# Mutating a nanobody against MacB

The target was the bacterial macrolide export ATP-binding/permease protein MacB.

Target sequence: MSNCLQLDHVDYAYGAAKILVLSDVSADFESGKMYAITGPSGAGKSTLLSLLAGLDAPSRGVVRFEGEDIAASGYAKHRREHVSLVFQDHNLIDYLTPEENLRLVSAKADMKILEELGLSREESKRNIMHLSGGQRQRVAVGRALVAPGRAILADEPTGSLDPEMTDEVIHLLQHAAHQIGKCVIVVTHSKRVADSADVVLRLRNKKLNRA

Starting nanobody, numbered sequentially rather than by an antibody scheme: QVQLQESGGGLVQAGGSLRLSCAASERARSHARYGWFRQGPGKEREFAAAIRYIGRKTYYADSVKGRFTISRDNDKNTVYLQMNSLKPDDTAVYYCAALGKLVVENVYSPSEWDYWGQGTQVTVSS

Predicted starting complex, target first:
């Protein structure tokens, strides 16, 4: 059992009014598993993901990567070296090609991966804005697959996709966890994504618990 | 743990049809490809067909192209091989297989494939 990411008694409050979003949240996320985090709209799922990503700091408690406090090792290092993010509208650089986007995170990646992600040679030569939404998401997950970091953090990665494209993105996330051994954490409202995860957690009333 | 279970084998006359099924465990869903290999009497195990999860791209051995069709039911996590216009030379044990790597050198080689079913016998009489 090898923990990749941990929340250790984490509180989070934001704004001048100190609006509490997370209260005493602890969870361990292992390498080689896919986690789904579910819960009602506005429950703090994106906040939780931002804390794991080192985009924001907890108000109390610690976020750890492989046992080390990410604040102590450095948030910028954590974002660069430990985690890869996948967003609903992808976070690819729109004026770059799929290959150029992958090269940003991996100088040595085998570009045959783009064919395996279902892109033709012609499609691989176009900038991202010319791809379908499903293709863009597969490239975004593919970039996370070739990245050196051991964790993938995904925020509603299938939210705008039809069922077939949803299944392909889920396949790639499962592949990242089961075949490559990454720690995959997905925030989602999708039952299909949750049913495909190894572990489902529910964020409700500022707490995170097994569903 | 990946588990593959073939079914649908049997005896059929030349020119007939048969459909093989391979039920895969949920863990197998993460594999990039599923395929069928076959081993005839006194022969080496050889590639018959494969399907890639992404885009449902299919691959066929020349000896079966046009006669065999591979397909996948994602909801049932099951792979099928529809075999039409069967010939006595198609007589073999048919093995379902799963291939984990996304990028592979040679999808046709048995050595690239990670997991195998126990096999199901297909016998085509003249």
């Amino acid at each position: 059992m090898s923990n990749c990411l941990q929340l250790d008694h984490v509180d989070y409050a934001y704004g001048a009014a100190k609006i509490l979003v997370l209260s005493d949240v602890s969870a361990d996320f292992e390498s080689g598993k896919m986690y789904a985090i579910t819960g009602p709209s506005g429950a703090g799922k994106s906040t939780l993901l931002s804390l794991l990503a080192g985009l924001d700091a907890p108000s109390r408690g610690v976020v750890r990567f492989e046992g080390e406090d990410i604040a102590a090792s450095g948030y910028a290092k954590h974002r660069r070296e430990h985690v890869s993010l996948v967003f609903q509208d992808h976070n690819l650089i729109d004026y770059l090609t799929p290959e150029e986007n992958l090269r940003l995170v991996s100088a040595k990646a085998d570009m045959k991966i783009l064919e395996e992600l279902g892109l033709s040679r012609e499609e691989s030569k176009r900038n991202i804005m010319h791809l379908s939404g499903g293709q863009r998401q597969r490239v975004a997950v593919g970039r996370a697959l070739v990245a050196p970091g051991r964790a993938i953090l995904a925020d509603e990665p299938t939210g705008s996709l039809d069922p077939e494209m949803t299944d392909e993105v889920i396949h790639l996330l499962q592949h990242a966890a089961h075949q490559i051994g990454k720690c995959v954490i997905v925030v989602t409202h999708s039952k299909r994504v949750a049913d495909s995860a190894d572990v489902v957690l529910r964020l409700r009333n500022k707490k995170l618990n097994r569903a | 743990q990946v588990q593959l279970q073939e079914s649908g084998g049997g005896l059929v006359q030349a020119g007939g049809s048969l459909r093989l099924s391979c039920a895969a465990s949920e863990r197998a869903r993460s594999h990039a490809r599923y395929g069928w290999f076959r081993q005839g009497p006194g022969k080496e195990r050889e590639f018959a067909a494969a399907i890639r999860y992404i885009g449902r791209k299919t691959y066929y051995a020349d000896s079966v192209k046009g006669r065999f069709t591979i397909s996948r039911d994602n909801d049932k996590n099951t792979v099928y091989l529809q075999m039409n216009s069967l010939k006595p030379d198609d007589t073999a044990v048919y093995y379902c297989a799963a291939l984990g790597k996304l990028v592979v050198e040679n999808v046709y080689s048995p050595s690239e494939w990670d997991y195998w079913g126990q096999g199901t016998q297909v016998t085509v009489s003249s």

All structures and binding effects here were computed, not measured, so experiments might tell a different story.

## 1. V103→S and P110→E

Our first mutant combined V103→S and P110→E in CDR3, and predicted binding was weaker than for the starting nanobody. Valine had rested against the target's K112 and I113, whereas serine only grazed them. Position 110 had no lasting contact before or after. Lost nonpolar packing was the likelier cause, although the two mutations were not separated. The starting nanobody remained the template, the best design so far on which each mutant was built.

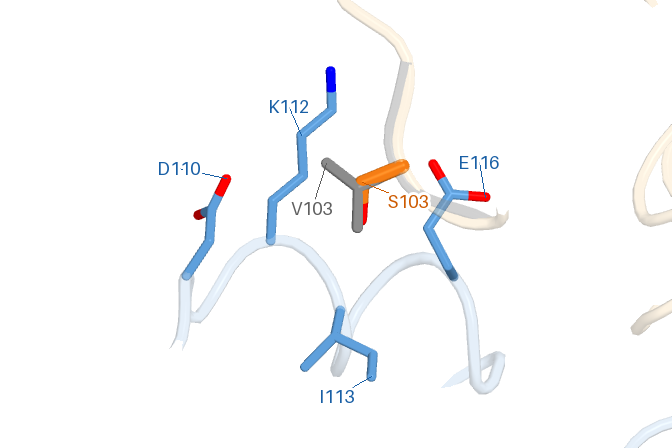
V103→S beside target D110, K112, I113 and E116, with the old side chain gray, the new one orange and target residues blue. Here and below, any dashes link polar atoms that lie close in one sampled model; the text counts only contacts that most of the models share.

## 2. S30→V

In CDR1, S30→V was computed to be unfavorable. Serine had packed against target Q174 and H178, with a hydrogen bond to Q179 and a backbone hydrogen bond to H175. Valine traded all of these for contacts with target H171, and neighboring loop residues lost contacts too. A branched side chain with no hydroxyl apparently seated the loop differently. The template kept its serine.

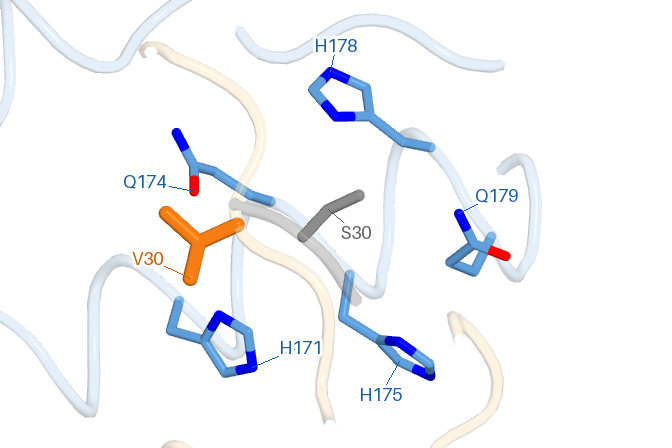
S30→V with target H171, Q174, H175, H178 and Q179.

## 3. A32→G

Predicted affinity fell with A32→G, also in CDR1, and the mutation was dropped. Both residues merely brushed target H171, so the contacts did not explain the result. One possibility is that glycine made the loop more flexible and costlier to hold in place.

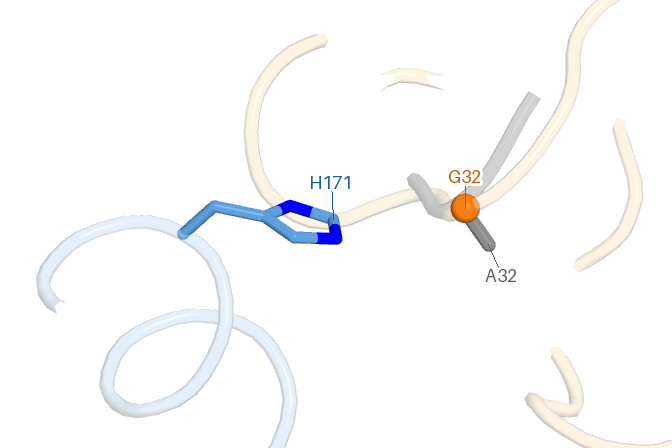
A32→G near target H171.

## 4. G55→R

Over in CDR2, G55→R was predicted to improve binding. Glycine had offered only a backbone hydrogen bond to target E168. Arginine kept that bond and added a salt bridge to the same glutamate, while the binder's R27 gained a hydrogen bond to target H178. The new positive charge also lay near target R138, but pairing with the acidic helix seemed to outweigh that repulsion. This mutant became the template.

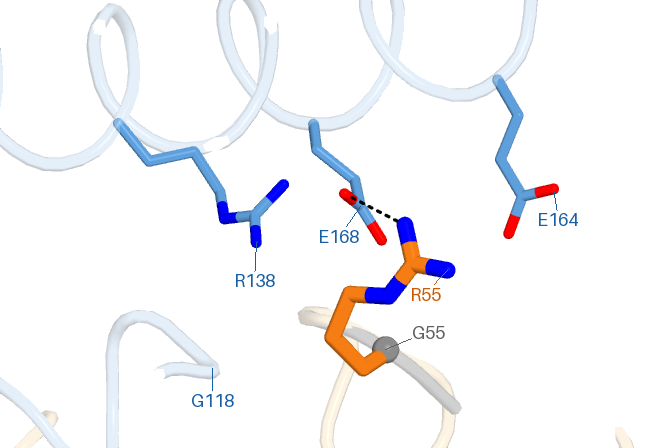
G55→R among target G118, R138, E164 and E168.

## 5. L102→R and V103→Q

With L102→R and V103→Q together in CDR3, predicted binding was far weaker. Leucine had lain against target I113 and E116, and valine against K112 and I113. The mutant could not be placed reliably on the target, so we had no new contacts to read. Turning a nonpolar pair into a charged and a polar residue plausibly removed an anchor, though neither mutation could be blamed alone. Both were discarded.

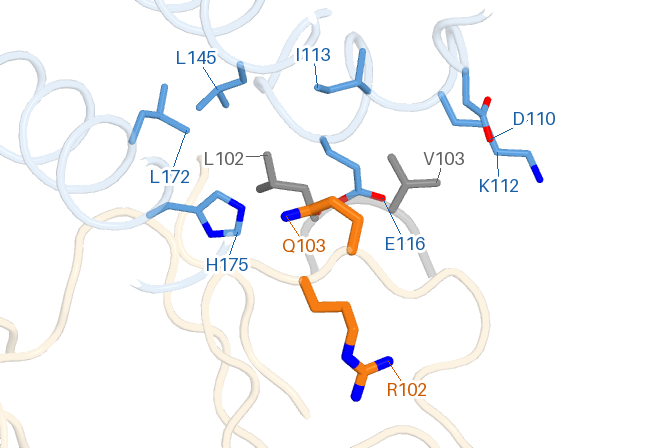
L102→R and V103→Q laid onto the template's pose, with target D110, K112, I113, E116, L145, L172 and H175.

## 6. K101→Y

Next door in CDR3, K101→Y was computed to be strongly unfavorable. Lysine had made only glancing contact with target H175, yet the tyrosine mutant had no trustworthy binding pose. So slight a contact could not account for the loss; perhaps the aromatic ring disturbed the shape of the loop. Lysine stayed.

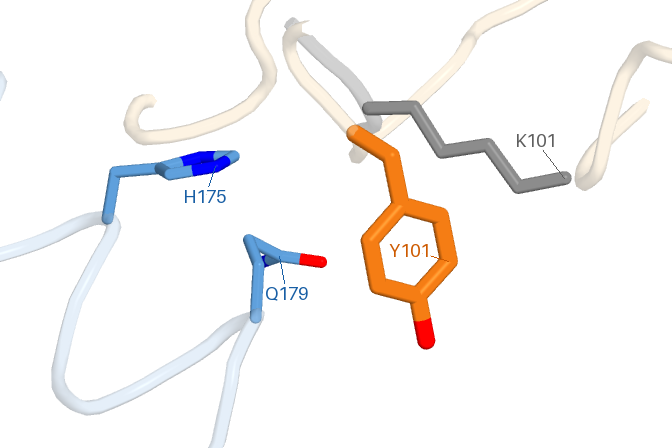
K101→Y near target H175 and Q179.

## 7. V103→I

The CDR3 mutation V103→I left predicted affinity about the same. Isoleucine preserved the packing against target K112 and I113 and also reached D110, while the binder's R27 lost its hydrogen bond to target H178. There seemed to be room for one more carbon, but no net reward for it. The template was unchanged.

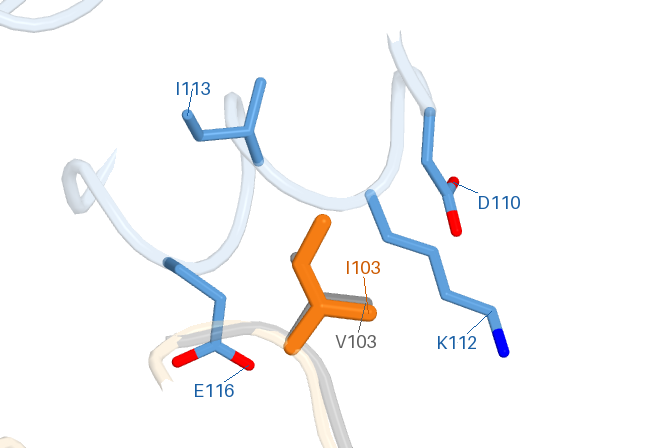
V103→I with target D110, K112, I113 and E116.

## 8. S30→N and A32→Q

Back in CDR1, S30→N with A32→Q was predicted to impair binding. Asparagine still packed against target Q174 and H178, but bonded to H178 in place of H175 and Q179. Glutamine, where alanine had hardly reached the target, formed hydrogen bonds to E116 and H171.

Now look at the neighbors. The binder's R52 lost its salt bridge to target E116, and its R29 lost a backbone hydrogen bond to target H171. The new bonds may simply have displaced established ones. Neither mutation was kept.

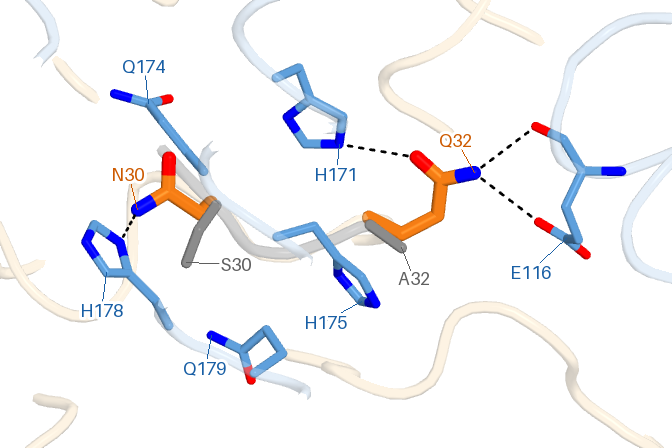
S30→N and A32→Q with target E116, H171, Q174, H175, H178 and Q179.

## 9. H31→V

With H31→V in CDR1, predicted affinity rose. Histidine had packed against target Q179 and hydrogen-bonded to it, whereas valine only skimmed H171 and Q179. A salt bridge between the binder's framework residue D75 and target R192 disappeared as well. The contacts therefore offered no explanation for the gain. The template now carried G55→R and H31→V.

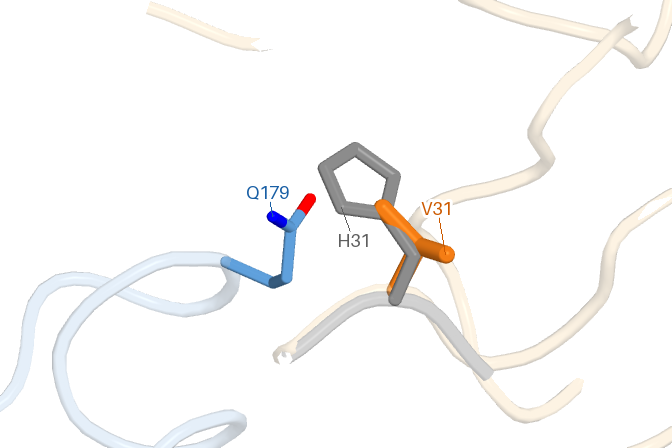
H31→V beside target Q179.

## 10. G100→I and L102→Q

When G100→I and L102→Q were combined in CDR3, predicted affinity fell sharply. Glycine's backbone hydrogen bond to target H175 gave way to isoleucine packing against Q179. Glutamine hovered near target I113 and E116 without leucine's close fit, and the binder's R27 lost its bonds to target H178 and D198.

As in mutant 5, a polar replacement for L102 accompanied a large loss, suggesting that this spot needed a hydrophobic side chain. Again, though, a second mutation clouded the picture. The template stood.

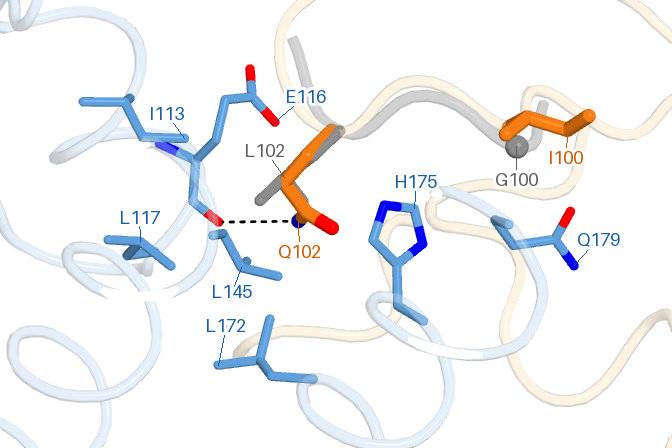
G100→I and L102→Q among target I113, E116, L117, L145, L172, H175 and Q179.

## 11. V103→I

On the template that now contained V31, V103→I was computed to be roughly neutral. Isoleucine again added target D110 to valine's contacts with K112 and I113, this time with nothing lost elsewhere. That extra touch seemed to be worth little, and the mutation was not adopted.

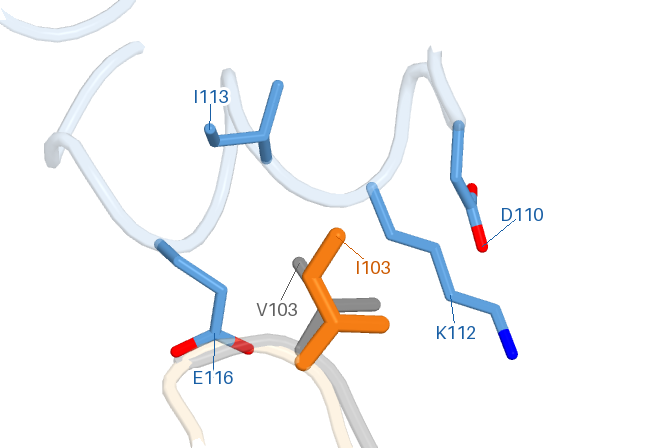
V103→I against target D110, K112, I113 and E116.

## 12. V31→P and V103→I

Pairing V31→P in CDR1 with V103→I in CDR3 made predicted binding weaker. Isoleucine made the same contacts as before, and because it had just been neutral on this template, the comparison pointed to proline. Position 31 gained a backbone hydrogen bond to target H171, but the binder's R27 lost its hold on target H178 and its salt bridge to D198. Proline's constrained backbone probably reshaped CDR1. The mutant was set aside.

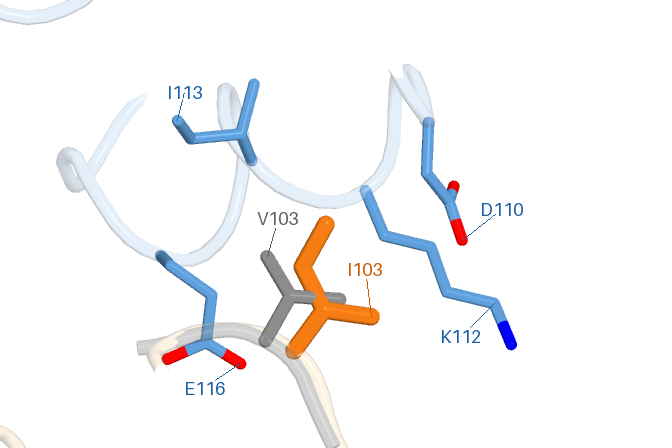
The V103→I mutation of this pair, with target D110, K112, I113 and E116.

## 13. Y34→L and V103→I

Pairing Y34→L in CDR1 with V103→I made predicted binding stronger. Neither tyrosine nor leucine at 34 had a persistent contact with the target. Isoleucine again reached target D110, and the binder's L102 gained packing against target H175.

Since V103→I alone had been neutral, Y34→L looked responsible, perhaps by changing how the loops sat on the body of the nanobody. Direct contacts could not settle that. Both mutations entered the template.

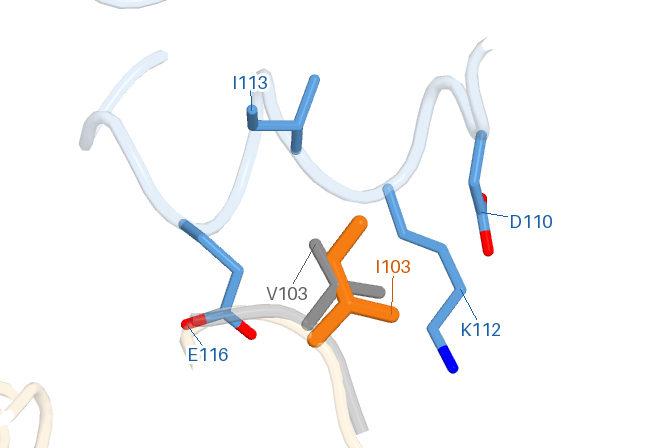
V103→I in this double mutant, beside target D110, K112, I113 and E116.

## 14. R52→L

In CDR2, R52→L was predicted to impair binding. Arginine had formed salt bridges with target E115 and E116, hydrogen-bonded to the E115 backbone and packed against E116. Leucine retained only the packing. This acidic patch apparently called for a charged hydrogen-bond donor, and arginine remained in the template.

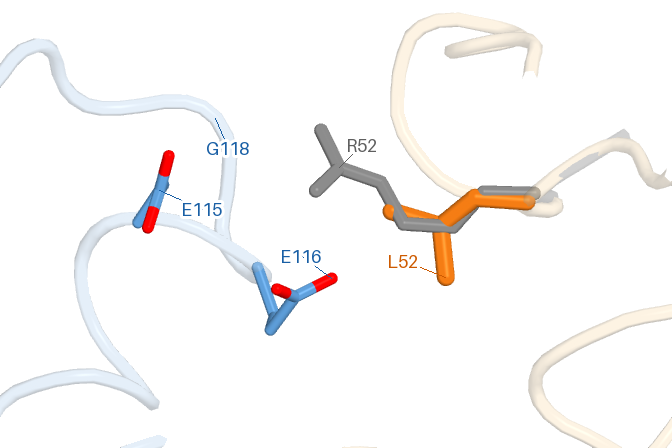
R52→L with target E115, E116 and G118.

## 15. R29→N

Predicted binding was essentially unchanged by R29→N in CDR1. Both residues made a backbone hydrogen bond to target H171. A bond of that kind need not depend on the side chain, which probably explained the tolerance. The template kept R29.

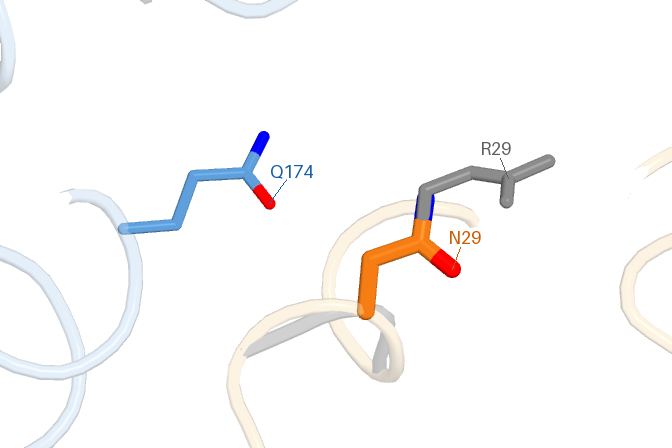
R29→N near target Q174.

## 16. R52→K and I103→Y

The combination of R52→K in CDR2 and I103→Y in CDR3 was computed to be highly unfavorable. Lysine preserved most of arginine's contacts but lost the salt bridge to target E115. Tyrosine packed against and hydrogen-bonded to target K112, giving up isoleucine's contacts with D110 and I113. Lysine may have been less able to span both glutamates, and the ring may have been too bulky, but their shares of the loss were unknown. Neither was retained.

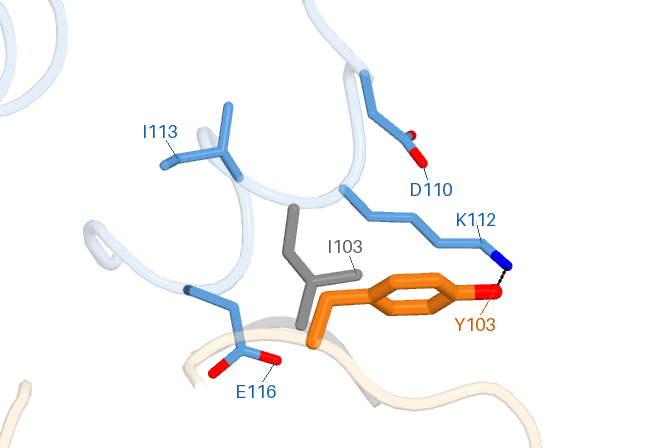
I103→Y with target D110, K112, I113 and E116.

## 17. I103→V

Restoring valine in CDR3 through I103→V left predicted affinity about level. In this setting valine touched target D110, K112 and I113 just as isoleucine had. That strengthened the case that Y34→L had supplied the gain in mutant 13. The template retained I103.

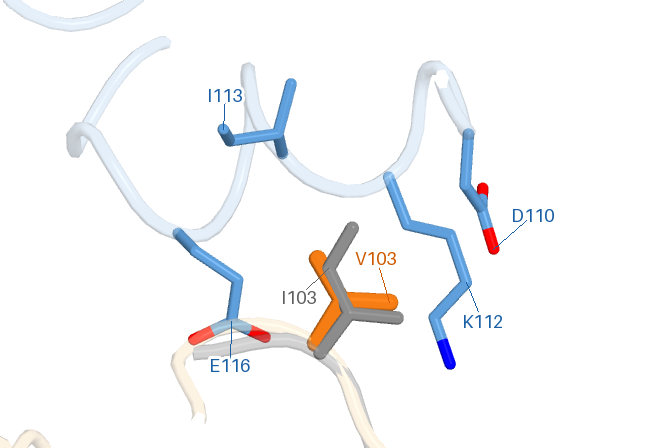
I103→V beside target D110, K112, I113 and E116.

## 18. V31→Y

In CDR1, V31→Y was computed to be about neutral. Tyrosine packed against target Q179, which valine had scarcely reached. The binder's D75 regained its salt bridge to target R192 but also approached the like-charged D167. Closer contact with Q179 from this position thus brought no clear benefit, and valine stayed.

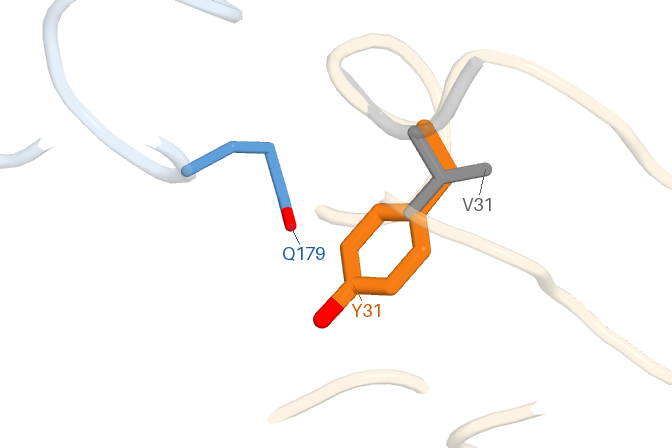
V31→Y beside target Q179.

## The resulting nanobody

The best design overall was mutant 13, carrying H31→V, Y34→L, G55→R and V103→I. Its predicted binding was far stronger than that of the starting nanobody, and its interface was modelled with confidence.

Final sequence: QVQLQESGGGLVQAGGSLRLSCAASERARSVARLGWFRQGPGKEREFAAAIRYIRRKTYYADSVKGRFTISRDNDKNTVYLQMNSLKPDDTAVYYCAALGKLIVENVYSPSEWDYWGQGTQVTVSS

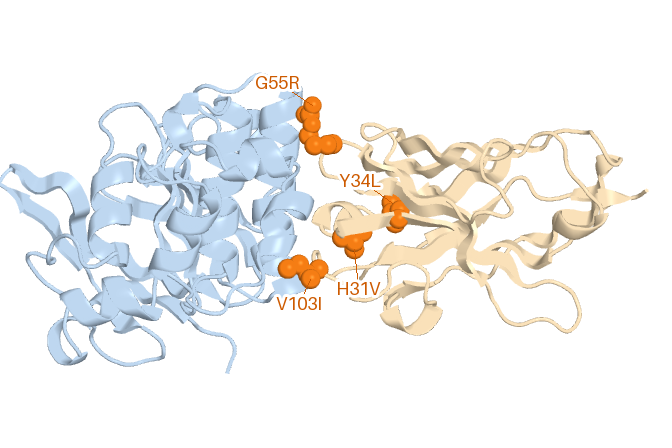
The whole final complex, with the target pale blue, the binder pale orange and the side chains that differ from the start as orange spheres.

## What the predictions favored

So what did this face of MacB want? First, the predictions favored positive charge opposite its glutamates. The binder's R52 bridged target E115 and E116, with R33 and K57 joining the same patch, while its R55 paired with target E164 and E168.

Second, they favored aliphatic side chains against the surface around target I113: leucine at binder position 102, and either valine or isoleucine at 103. The binder's Y53 and I54 supplied further packing around target E168 and H171, although neither was varied.

Third, they favored keeping small residues along the target helix from H171 to Q179, namely the binder's S30, A32 and G100, the last changed only in a double mutant. Valine or tyrosine suited position 31 and leucine suited 34, for reasons the contacts did not reveal, and position 29 tolerated asparagine.

The predictions argued against valine at 30, proline at 31, glycine at 32, leucine at 52 and tyrosine at 101. On the less direct evidence of double mutants, they also disfavored polar residues at 102 and 103, and lysine at 52 combined with tyrosine at 103. Above all, they gave no reason to chase new contacts at the expense of established ones.